# Minibinder design against a DUF4780 domain-containing protein

The target is a DUF4780 domain-containing protein from Psylliodes chrysocephalus.

Target sequence: MYGISYKDAATSHLKVAIIDKTNPYGKITAEREILVKNTLMAELDKTVLYASCSKTKPPIFRFWTHSGEIMRVTCDDDLTLEWLKIKVPTLKIWKGATITIVRMDELPKLTKAALWIQREAQA

Starting binder sequence: NNAAEDVKGMSDKDIEERKEEMRRYVIKIGEVFGSGDPEEVEKRYSKLLKGFEEFVREFRELAN

Co-folded model of the target and the binder:
């Protein structure tokens, strides 16, 4: 993971995490992750319908997973990332939901410091 | 509106190609989101297809 190529450096911003700003370390439970995912899939369907009617490119995701209670997403291009940046803050799926995205490469800095100070024994 | 004008210039063959692209997209999204159940994919595609066909029908009638 050393010696990052030029291509990797140019696309590292496309790897993001979807987090809940009101929770420690931005964690989203598995139950709530399902709500976020289903809501975003519904928004994608609307976008796809519009794209099909106007022959424009829809958002394309390369990878989506939920591990360590963090939703991790890799966008295929900047258009997809911008779609996600617009849609994620609008998600009002539960009371007080404050959902946002951050770069994945910024998570280890915050998580490492927080885990060292905070209690991390929760499973 | 640009979507209406795009459909006005489409042949039946072009419309079928967009339907196939839409189907492939729904399948790919299901794979990425871990929701690749064929029945769920078909339900989502059927809903999108109805919306697309309704749009095409309405705007082709206006163009003709």
């Amino acid at each position: 993971m050393y010696g990052i190529s030029y291509k990797d450096a140019a696309t590292s911003h496309l790897k993001v995490a979807i987090i809940d700003k009101t929770n420690p370390y931005g964690k989203i439970t598995a139950e709530r992750e399902i709500l976020v995912k289903n809501t975003l899939m519904a928004e994608l369907d609307k976008t796809v319908l519009y794209a099909s009617c106007s022959k424009t490119k829809p958002p394309i995701f390369r990878f989506w997973t939920h591990s360590g209670e963090i939703m991790r997403v890799t966008c295929d291009d900047d258009l997809t990332l911008e779609w996600l940046k617009i849609k994620v803050p609008t998600l009002k799926i539960w009371k007080g939901a404050t959902i946002t995205i951050v770069r994945m490469d910024e998570l280890p800095k915050l998580t490492k410091a927080a885990l060292w100070i905070q209690r991390e024994a929760q499973a | 509106n640009n979507a209406a004008e795009d459909v006005k210039g489409m042949s039946d063959k072009d419309i079928e190609e967009r339907k196939e692209e839409m189907r492939r997209y729904v399948i790919k999204i299901g794979e990425v989101f871990g929701s690749g159940d064929p029945e769920e994919v078909e339900k989502r595609y059927s809903k999108l297809l109805k919306g697309f066909e309704e749009f095409v029908r309405e705007f082709r009638e206006l163009a003709n």

Every structure and every effect on binding described here is a computational prediction, and none has been measured.

## The binder's second helix

Trial 1: What does M22L/V32N, a pair of mutations in helix 2, do to the starting design?

Prediction: Computed binding goes down, and the starting design remains the current lead. Leu22, like the methionine before it, only grazes the target's Val48 and Ser52. Asn32 gives up valine's packing against the target's Phe61 and Phe63 for a hydrogen bond to the Phe61 backbone. That may be a poor trade beside aromatic rings, although neither mutation is tested alone.

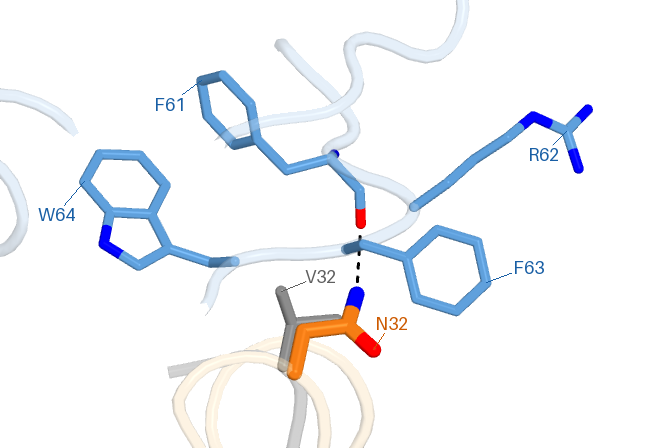
V32N beside the target's Phe61, Arg62, Phe63 and Trp64, with the old side chain gray, the new one orange and target residues blue. The close-ups each come from a single predicted structure, whose polar contacts are dashed; the text goes by what most predictions agree on, which may be fewer bonds.

Trial 2: How does I29Q fare in the same helix?

Prediction: It ranks about the same and is not kept. Ile29 packs against the target's Leu44, whereas Gln29 hydrogen-bonds to the backbone of Phe61. The binder's Val32 also picks up the target's Arg62. The new contacts appear to roughly offset the lost hydrophobic one.

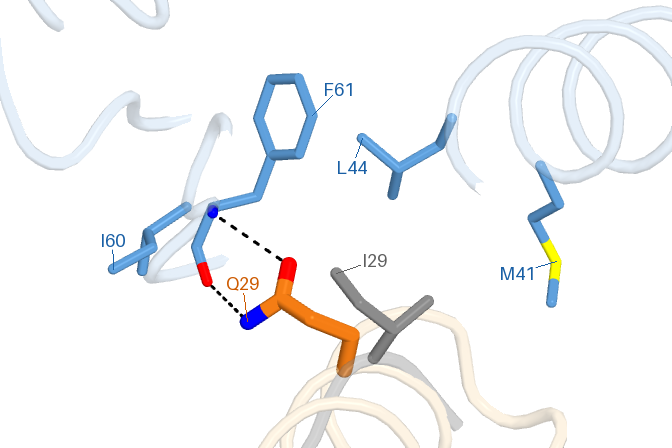
I29Q with the target's Met41, Leu44, Ile60 and Phe61.

## Helix 3 and the binder's N-terminal region

Trial 3: What happens with D6V/L48I, in helices 1 and 3?

Prediction: Computed binding goes up, and this design becomes the current lead. Val6 rests on the target's Ser54 as aspartate did, but without a charge. Ile48 keeps leucine's contacts with the target's Asp45 and Leu49 and also reaches its Val48. Either the less polar contact or the broader packing could account for the gain.

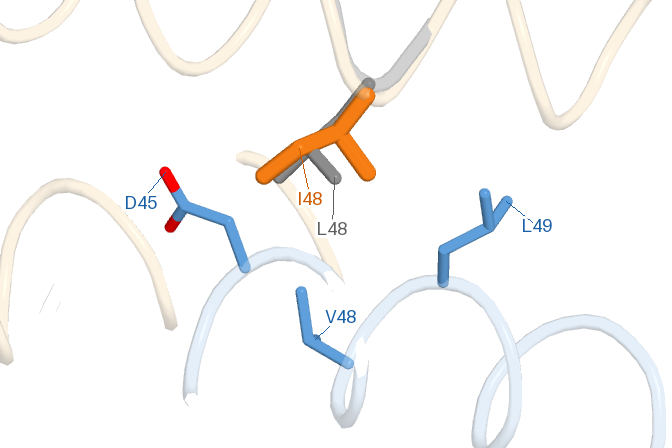
L48I against the target's Asp45, Val48 and Leu49.

Trial 4: What is the effect of F55A, farther along helix 3?

Prediction: The ranking is essentially unchanged, and the current lead keeps Phe55. Its ring lies against the target's Cys53, which the much smaller alanine hardly reaches. This contact seems to contribute little.

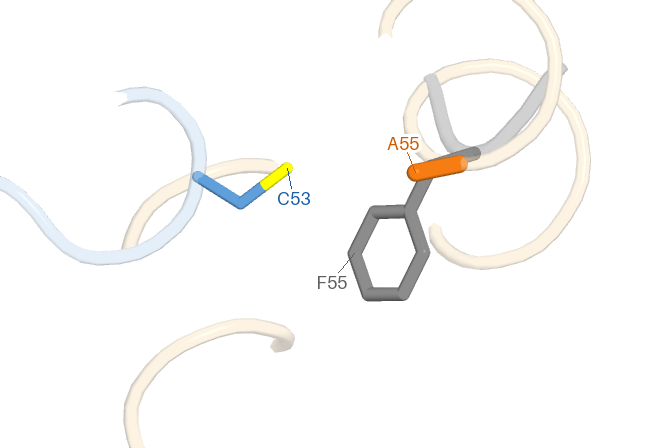
F55A next to the target's Cys53.

Trial 5: How does the complex respond to R44Y in helix 3?

Prediction: The mutation is predicted to destabilize it severely and is dropped. The binder's Arg44 lies against the target's Met41 and forms a salt bridge with Asp45. With tyrosine, no reliable binding arrangement emerges. A rigid, neutral ring cannot replace that charge pairing, which is a likely reason for the loss.

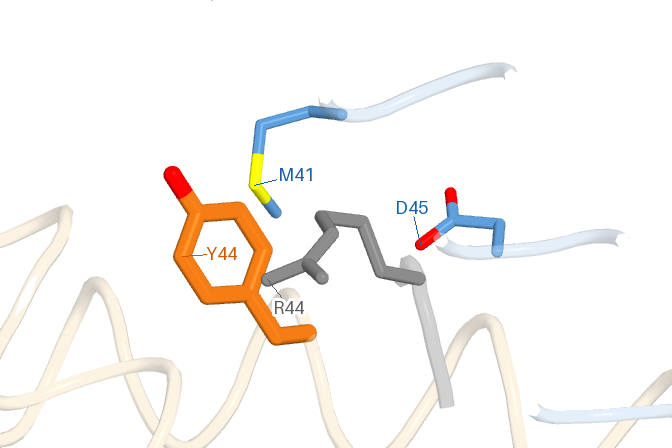
R44Y with the target's Met41 and Asp45.

Trial 6: Where does I48V/F52S, also in helix 3, rank?

Prediction: It ranks far worse than the current lead, which stays. The binder's Ile48 covers the target's Asp45, Val48 and Leu49, and its Phe52 covers the target's Ser52 and Cys53. Both replacements are smaller, and serine is polar too. The variant cannot be placed with confidence, plausibly because too much nonpolar surface is removed from this face.

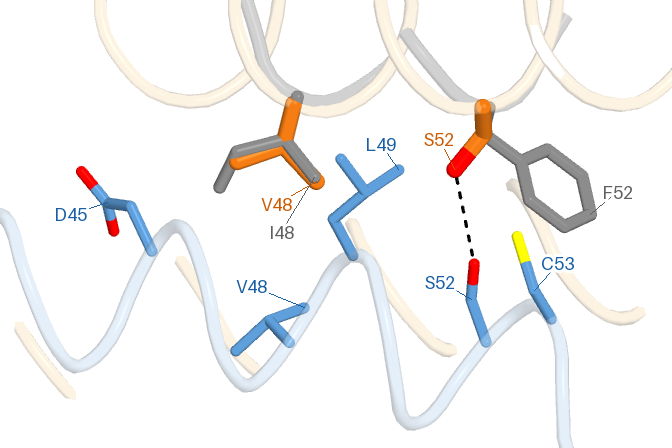
I48V/F52S facing the target's Asp45, Val48, Leu49, Ser52 and Cys53.

Trial 7: What follows from M10R/F52D, in the loop after helix 1 and in helix 3?

Prediction: The result is a large predicted loss, and neither mutation is kept. The binder's Met10 only brushes the target's Ser52, while Phe52 sits against that serine and Cys53. With both charged, the docking becomes uncertain. This trial and the previous one each replace the ring with a small polar group, which suggests that Phe52 matters, though each includes another mutation.

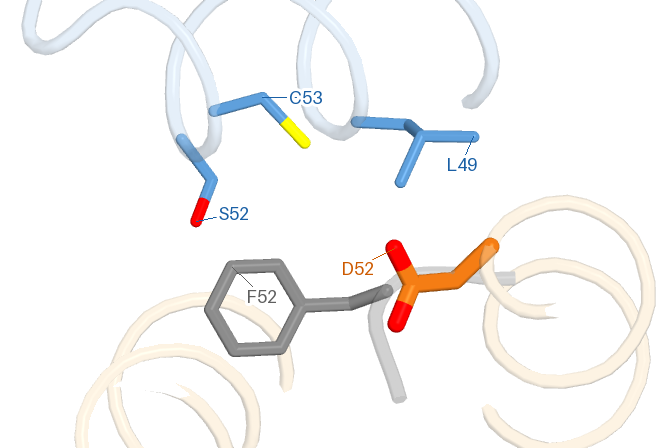
F52D near the target's Leu49, Ser52 and Cys53.

## Helices 1 and 2

Trial 8: What does V32I/F33Y do at the end of helix 2?

Prediction: Computed binding goes down, so the current lead stands. Ile32 keeps the target's Phe61 and Phe63 and adds Trp64. Tyr33 still meets the target's Lys37, Met41 and Trp64, but loses phenylalanine's packing with Leu44 and Phe61 and its backbone hydrogen bond to Lys37. The binder's Ser35 also leaves Met41. The hydroxyl may fit this largely nonpolar site poorly, or the larger Ile32 may displace its neighbor.

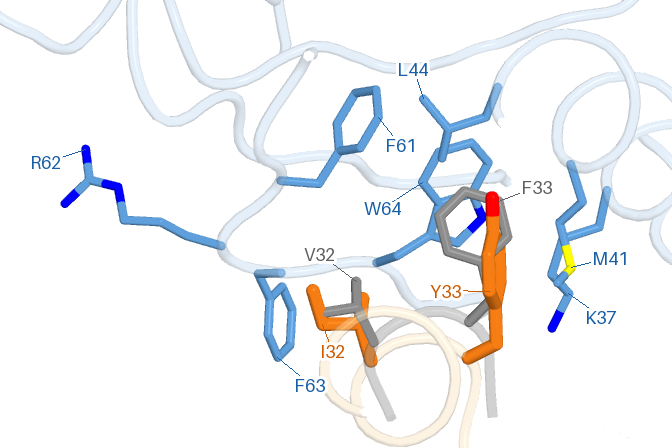
V32I/F33Y among the target's Lys37, Met41, Leu44, Phe61, Phe63 and Trp64.

Trial 9: How does A3P/Y25W, in helices 1 and 2, compare with the current lead?

Prediction: It ranks better and becomes the current lead. Pro3 touches the target's Tyr50 and Cys53, where alanine touched Cys53 and Ser54. Trp25 keeps the target's Val48 and Pro58 and gains Ile60, giving up tyrosine's packing and backbone hydrogen bond with Pro59. The binder's Arg18 and Met22 also settle against the target's Ser52 and Val48, respectively. The broad indole may suit this nonpolar patch, and proline is often comfortable at the start of a helix, but their effects cannot be separated.

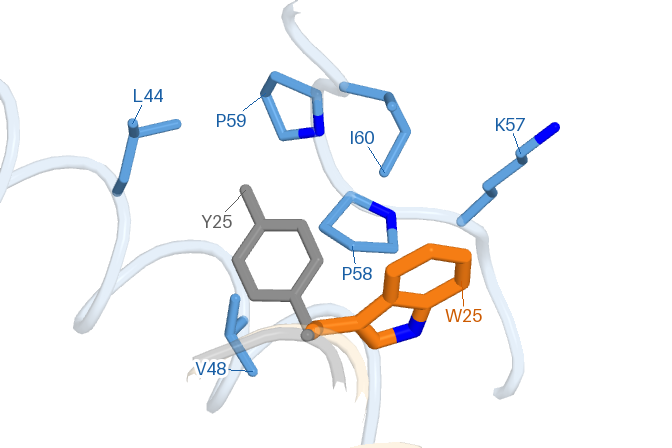
Y25W with the target's Leu44, Val48, Pro58, Pro59 and Ile60.

Trial 10: What comes of K8L in helix 1?

Prediction: It brings a predicted loss and is set aside. Neither lysine nor leucine makes lasting contact with the target here, so the contacts do not explain the result.

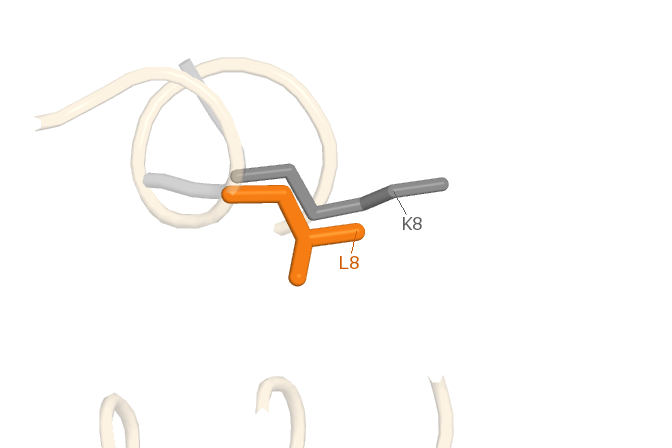
K8L, with no target residue close enough to be drawn.

Trial 11: What is the effect of F33E in helix 2?

Prediction: Computed binding goes down sharply, and Phe33 stays. Glu33 retains the backbone hydrogen bond and packing with the target's Lys37, but loses Met41, Leu44, Phe61 and Trp64. The binder's Met22 and Trp25 also come away from the target's Val48, and Met22 from Ser52. New contacts, from the binder's Val32 to Trp64 and from Arg18 to the target's Ala51 backbone, do not compensate. Even beside a lysine, this site appears to need hydrophobic bulk more than a negative charge.

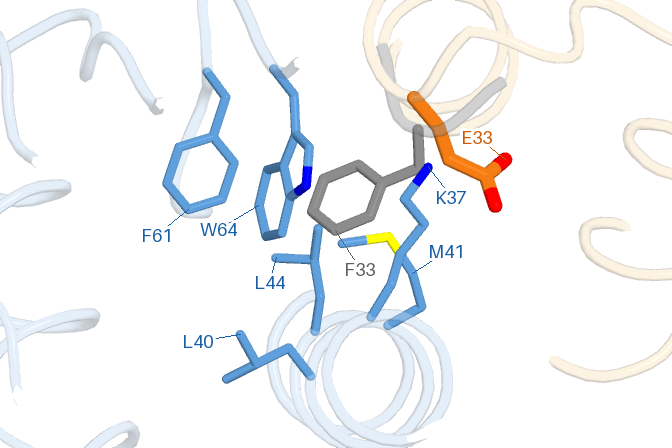
F33E among the target's Lys37, Met41, Leu44, Phe61 and Trp64.

Trial 12: How does R18T fare, earlier in helix 2?

Prediction: It is predicted to stabilize the complex and joins the current lead. Arg18 lies against the target's Ser52 and Lys55, bringing like charges together. The short, neutral threonine keeps only Ser52, so relief of that repulsion is a likely explanation. Elsewhere, the binder's Arg44 adds packing against Asp45, and its Phe52 shifts from the target's Ser52 to Leu49.

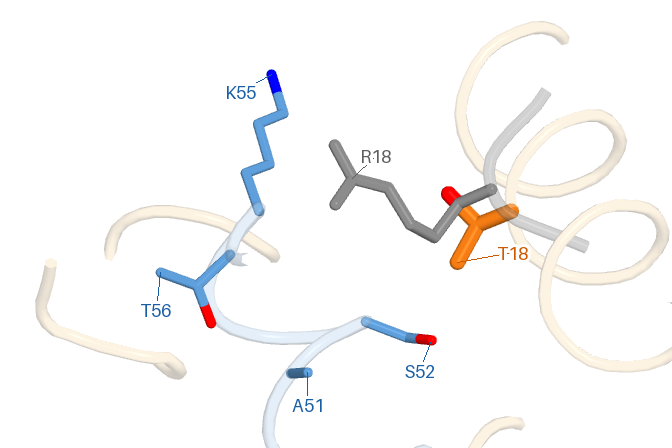
R18T near the target's Ala51, Ser52, Lys55 and Thr56.

## Helices 2 and 3

Trial 13: What happens with M22I/K47R, in helices 2 and 3?

Prediction: The pair ranks worse and is not adopted. The binder's Met22 spans the target's Val48 and Ser52, while the shorter, branched isoleucine reaches only Ser52. Neither lysine nor arginine at binder position 47 engages the target consistently. The binder's Arg44 also loses its packing against Asp45.

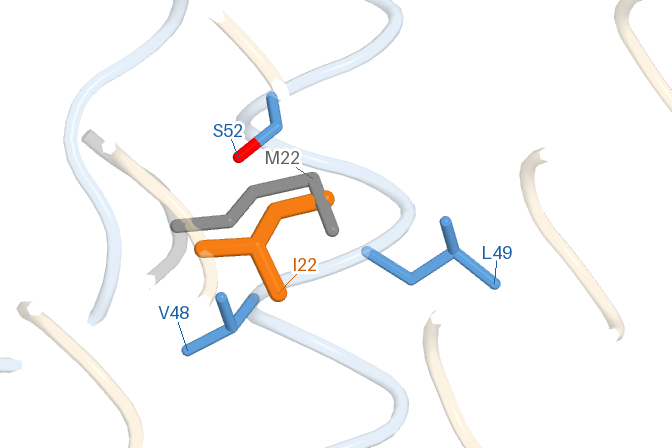
M22I beside the target's Val48, Leu49 and Ser52.

Trial 14: Where does F33D, in helix 2, rank?

Prediction: It ranks far worse, leaving the current lead in place. Phe33 nestles among the target's Lys37, Met41, Leu44, Phe61 and Trp64, whereas the aspartate variant has no dependable modelled position on the target. As with glutamate, the likely cause is a charged group replacing a ring in mostly hydrophobic surroundings.

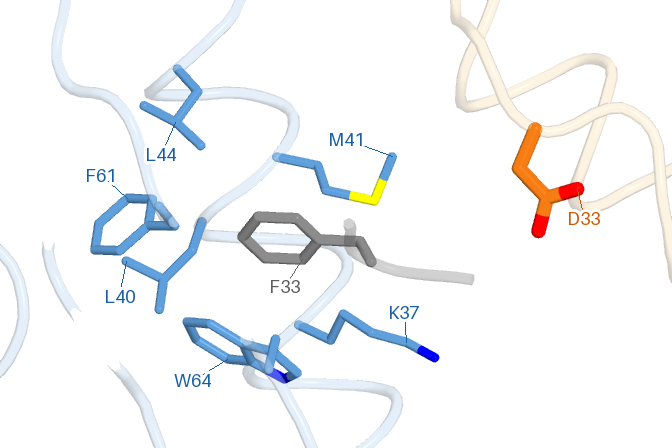
F33D, laid onto the current lead's pose, with the target's Lys37, Met41, Leu44, Phe61 and Trp64.

Trial 15: What does M22L/I48K do across helices 2 and 3?

Prediction: It produces a large predicted loss and is discarded. In the current lead, Met22 contacts the target's Val48 and Ser52, and Ile48 contacts Asp45. Lysine might seem a natural partner for that aspartate, yet no convincing complex forms. Leu22 still allowed docking in trial 1, which casts suspicion on a charge placed near the target's Val48 and Leu49, though I48K is not tested alone.

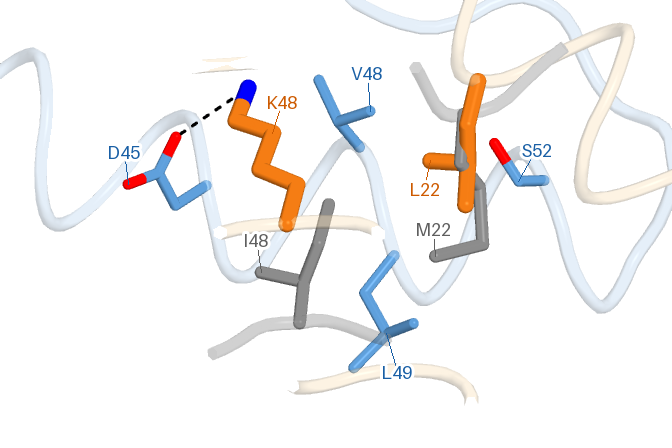
M22L/I48K facing the target's Asp45, Val48, Leu49 and Ser52.

Trial 16: How does K47R fare on its own in helix 3?

Prediction: Computed binding holds about level, and the current lead keeps Lys47. Both residues are positive, and neither has a persistent partner on the target. This points to M22I, perhaps through its lost contact with the target's Val48, as the source of the decline in trial 13.

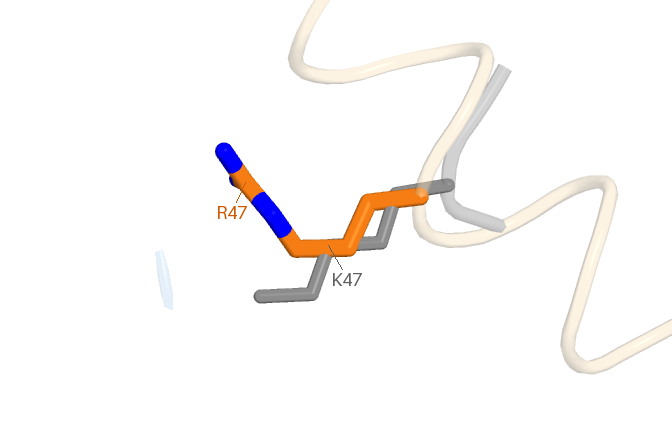
K47R, with no target residue near enough to be shown.

Trial 17: What is the effect of T18V/F33L in helix 2?

Prediction: Computed binding goes down, and the current lead is retained. Val18 touches the target's Ser52 just as threonine does. Leu33 keeps Lys37, Met41, Phe61 and Trp64, but loses the target's Leu44 and the backbone hydrogen bond to Lys37. Other contacts shift: the binder's Trp25, Lys28 and Val32 gain the target's Lys57, Ile60 and Trp64, respectively, while its Pro3, Val6 and Ile29 lose Cys53, Lys55 and Met41. Leucine may fill the site less well than phenylalanine, but T18V could also contribute.

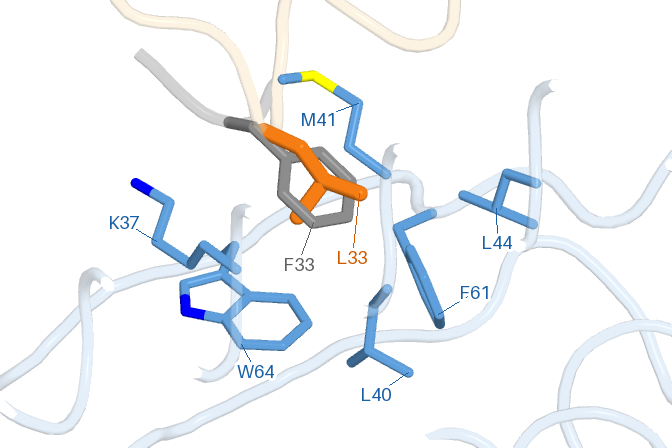
F33L among the target's Lys37, Met41, Leu44, Phe61 and Trp64.

## What this target wants from a binder

The best design overall comes from trial 12 and carries A3P/D6V/R18T/Y25W/L48I. It ranks far better than the starting design, and its interface is predicted with confidence.

Final binder sequence: NNPAEVVKGMSDKDIEETKEEMRRWVIKIGEVFGSGDPEEVEKRYSKILKGFEEFVREFRELAN

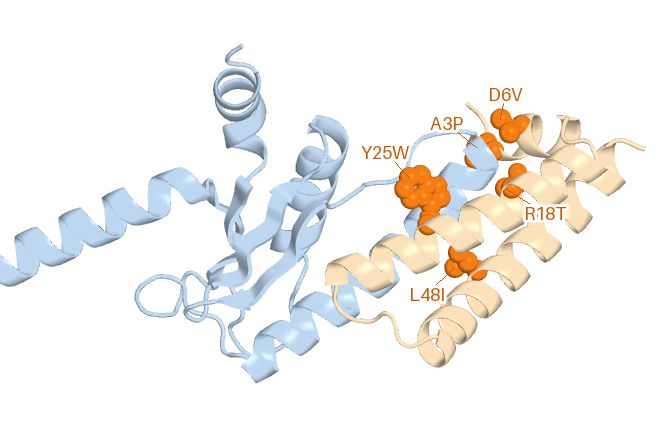
The whole final complex, with the target pale blue, the binder pale orange and the side chains that differ from the start as orange spheres.

The predictions favor a mostly hydrophobic binder face along the target's helix and the neighboring loop and strand. On binder helix 2, they favor phenylalanine at position 33, among the target's Lys37, Met41, Leu44, Phe61 and Trp64. Acidic residues there bring large predicted losses, and tyrosine and leucine each appear in a pair that ranks worse. The preferred neighbors are valine at 32 against Phe61, a large aromatic at 25 against Val48, Pro58 and Ile60, and methionine at 22 reaching Val48 and Ser52. Position 18 does better with a small, neutral threonine than with a positive charge beside the target's Lys55.

On helix 3, the predictions favor arginine at 44, paired with the target's Asp45, followed by nonpolar bulk from isoleucine at 48 and phenylalanine at 52. On helix 1, Pro3 and Val6 cover the target's Tyr50 and Cys53 to Lys55, though each is supported only as part of a pair. The binder tolerates glutamine at 29, arginine at 47 and alanine at 55.

The changes to avoid, on these predictions, are an acid at binder position 33, tyrosine in place of Arg44 and, less certainly, small polar or charged side chains at 48 and 52. Leucine in place of Lys8 is also disfavored, despite having no steady contact with the target.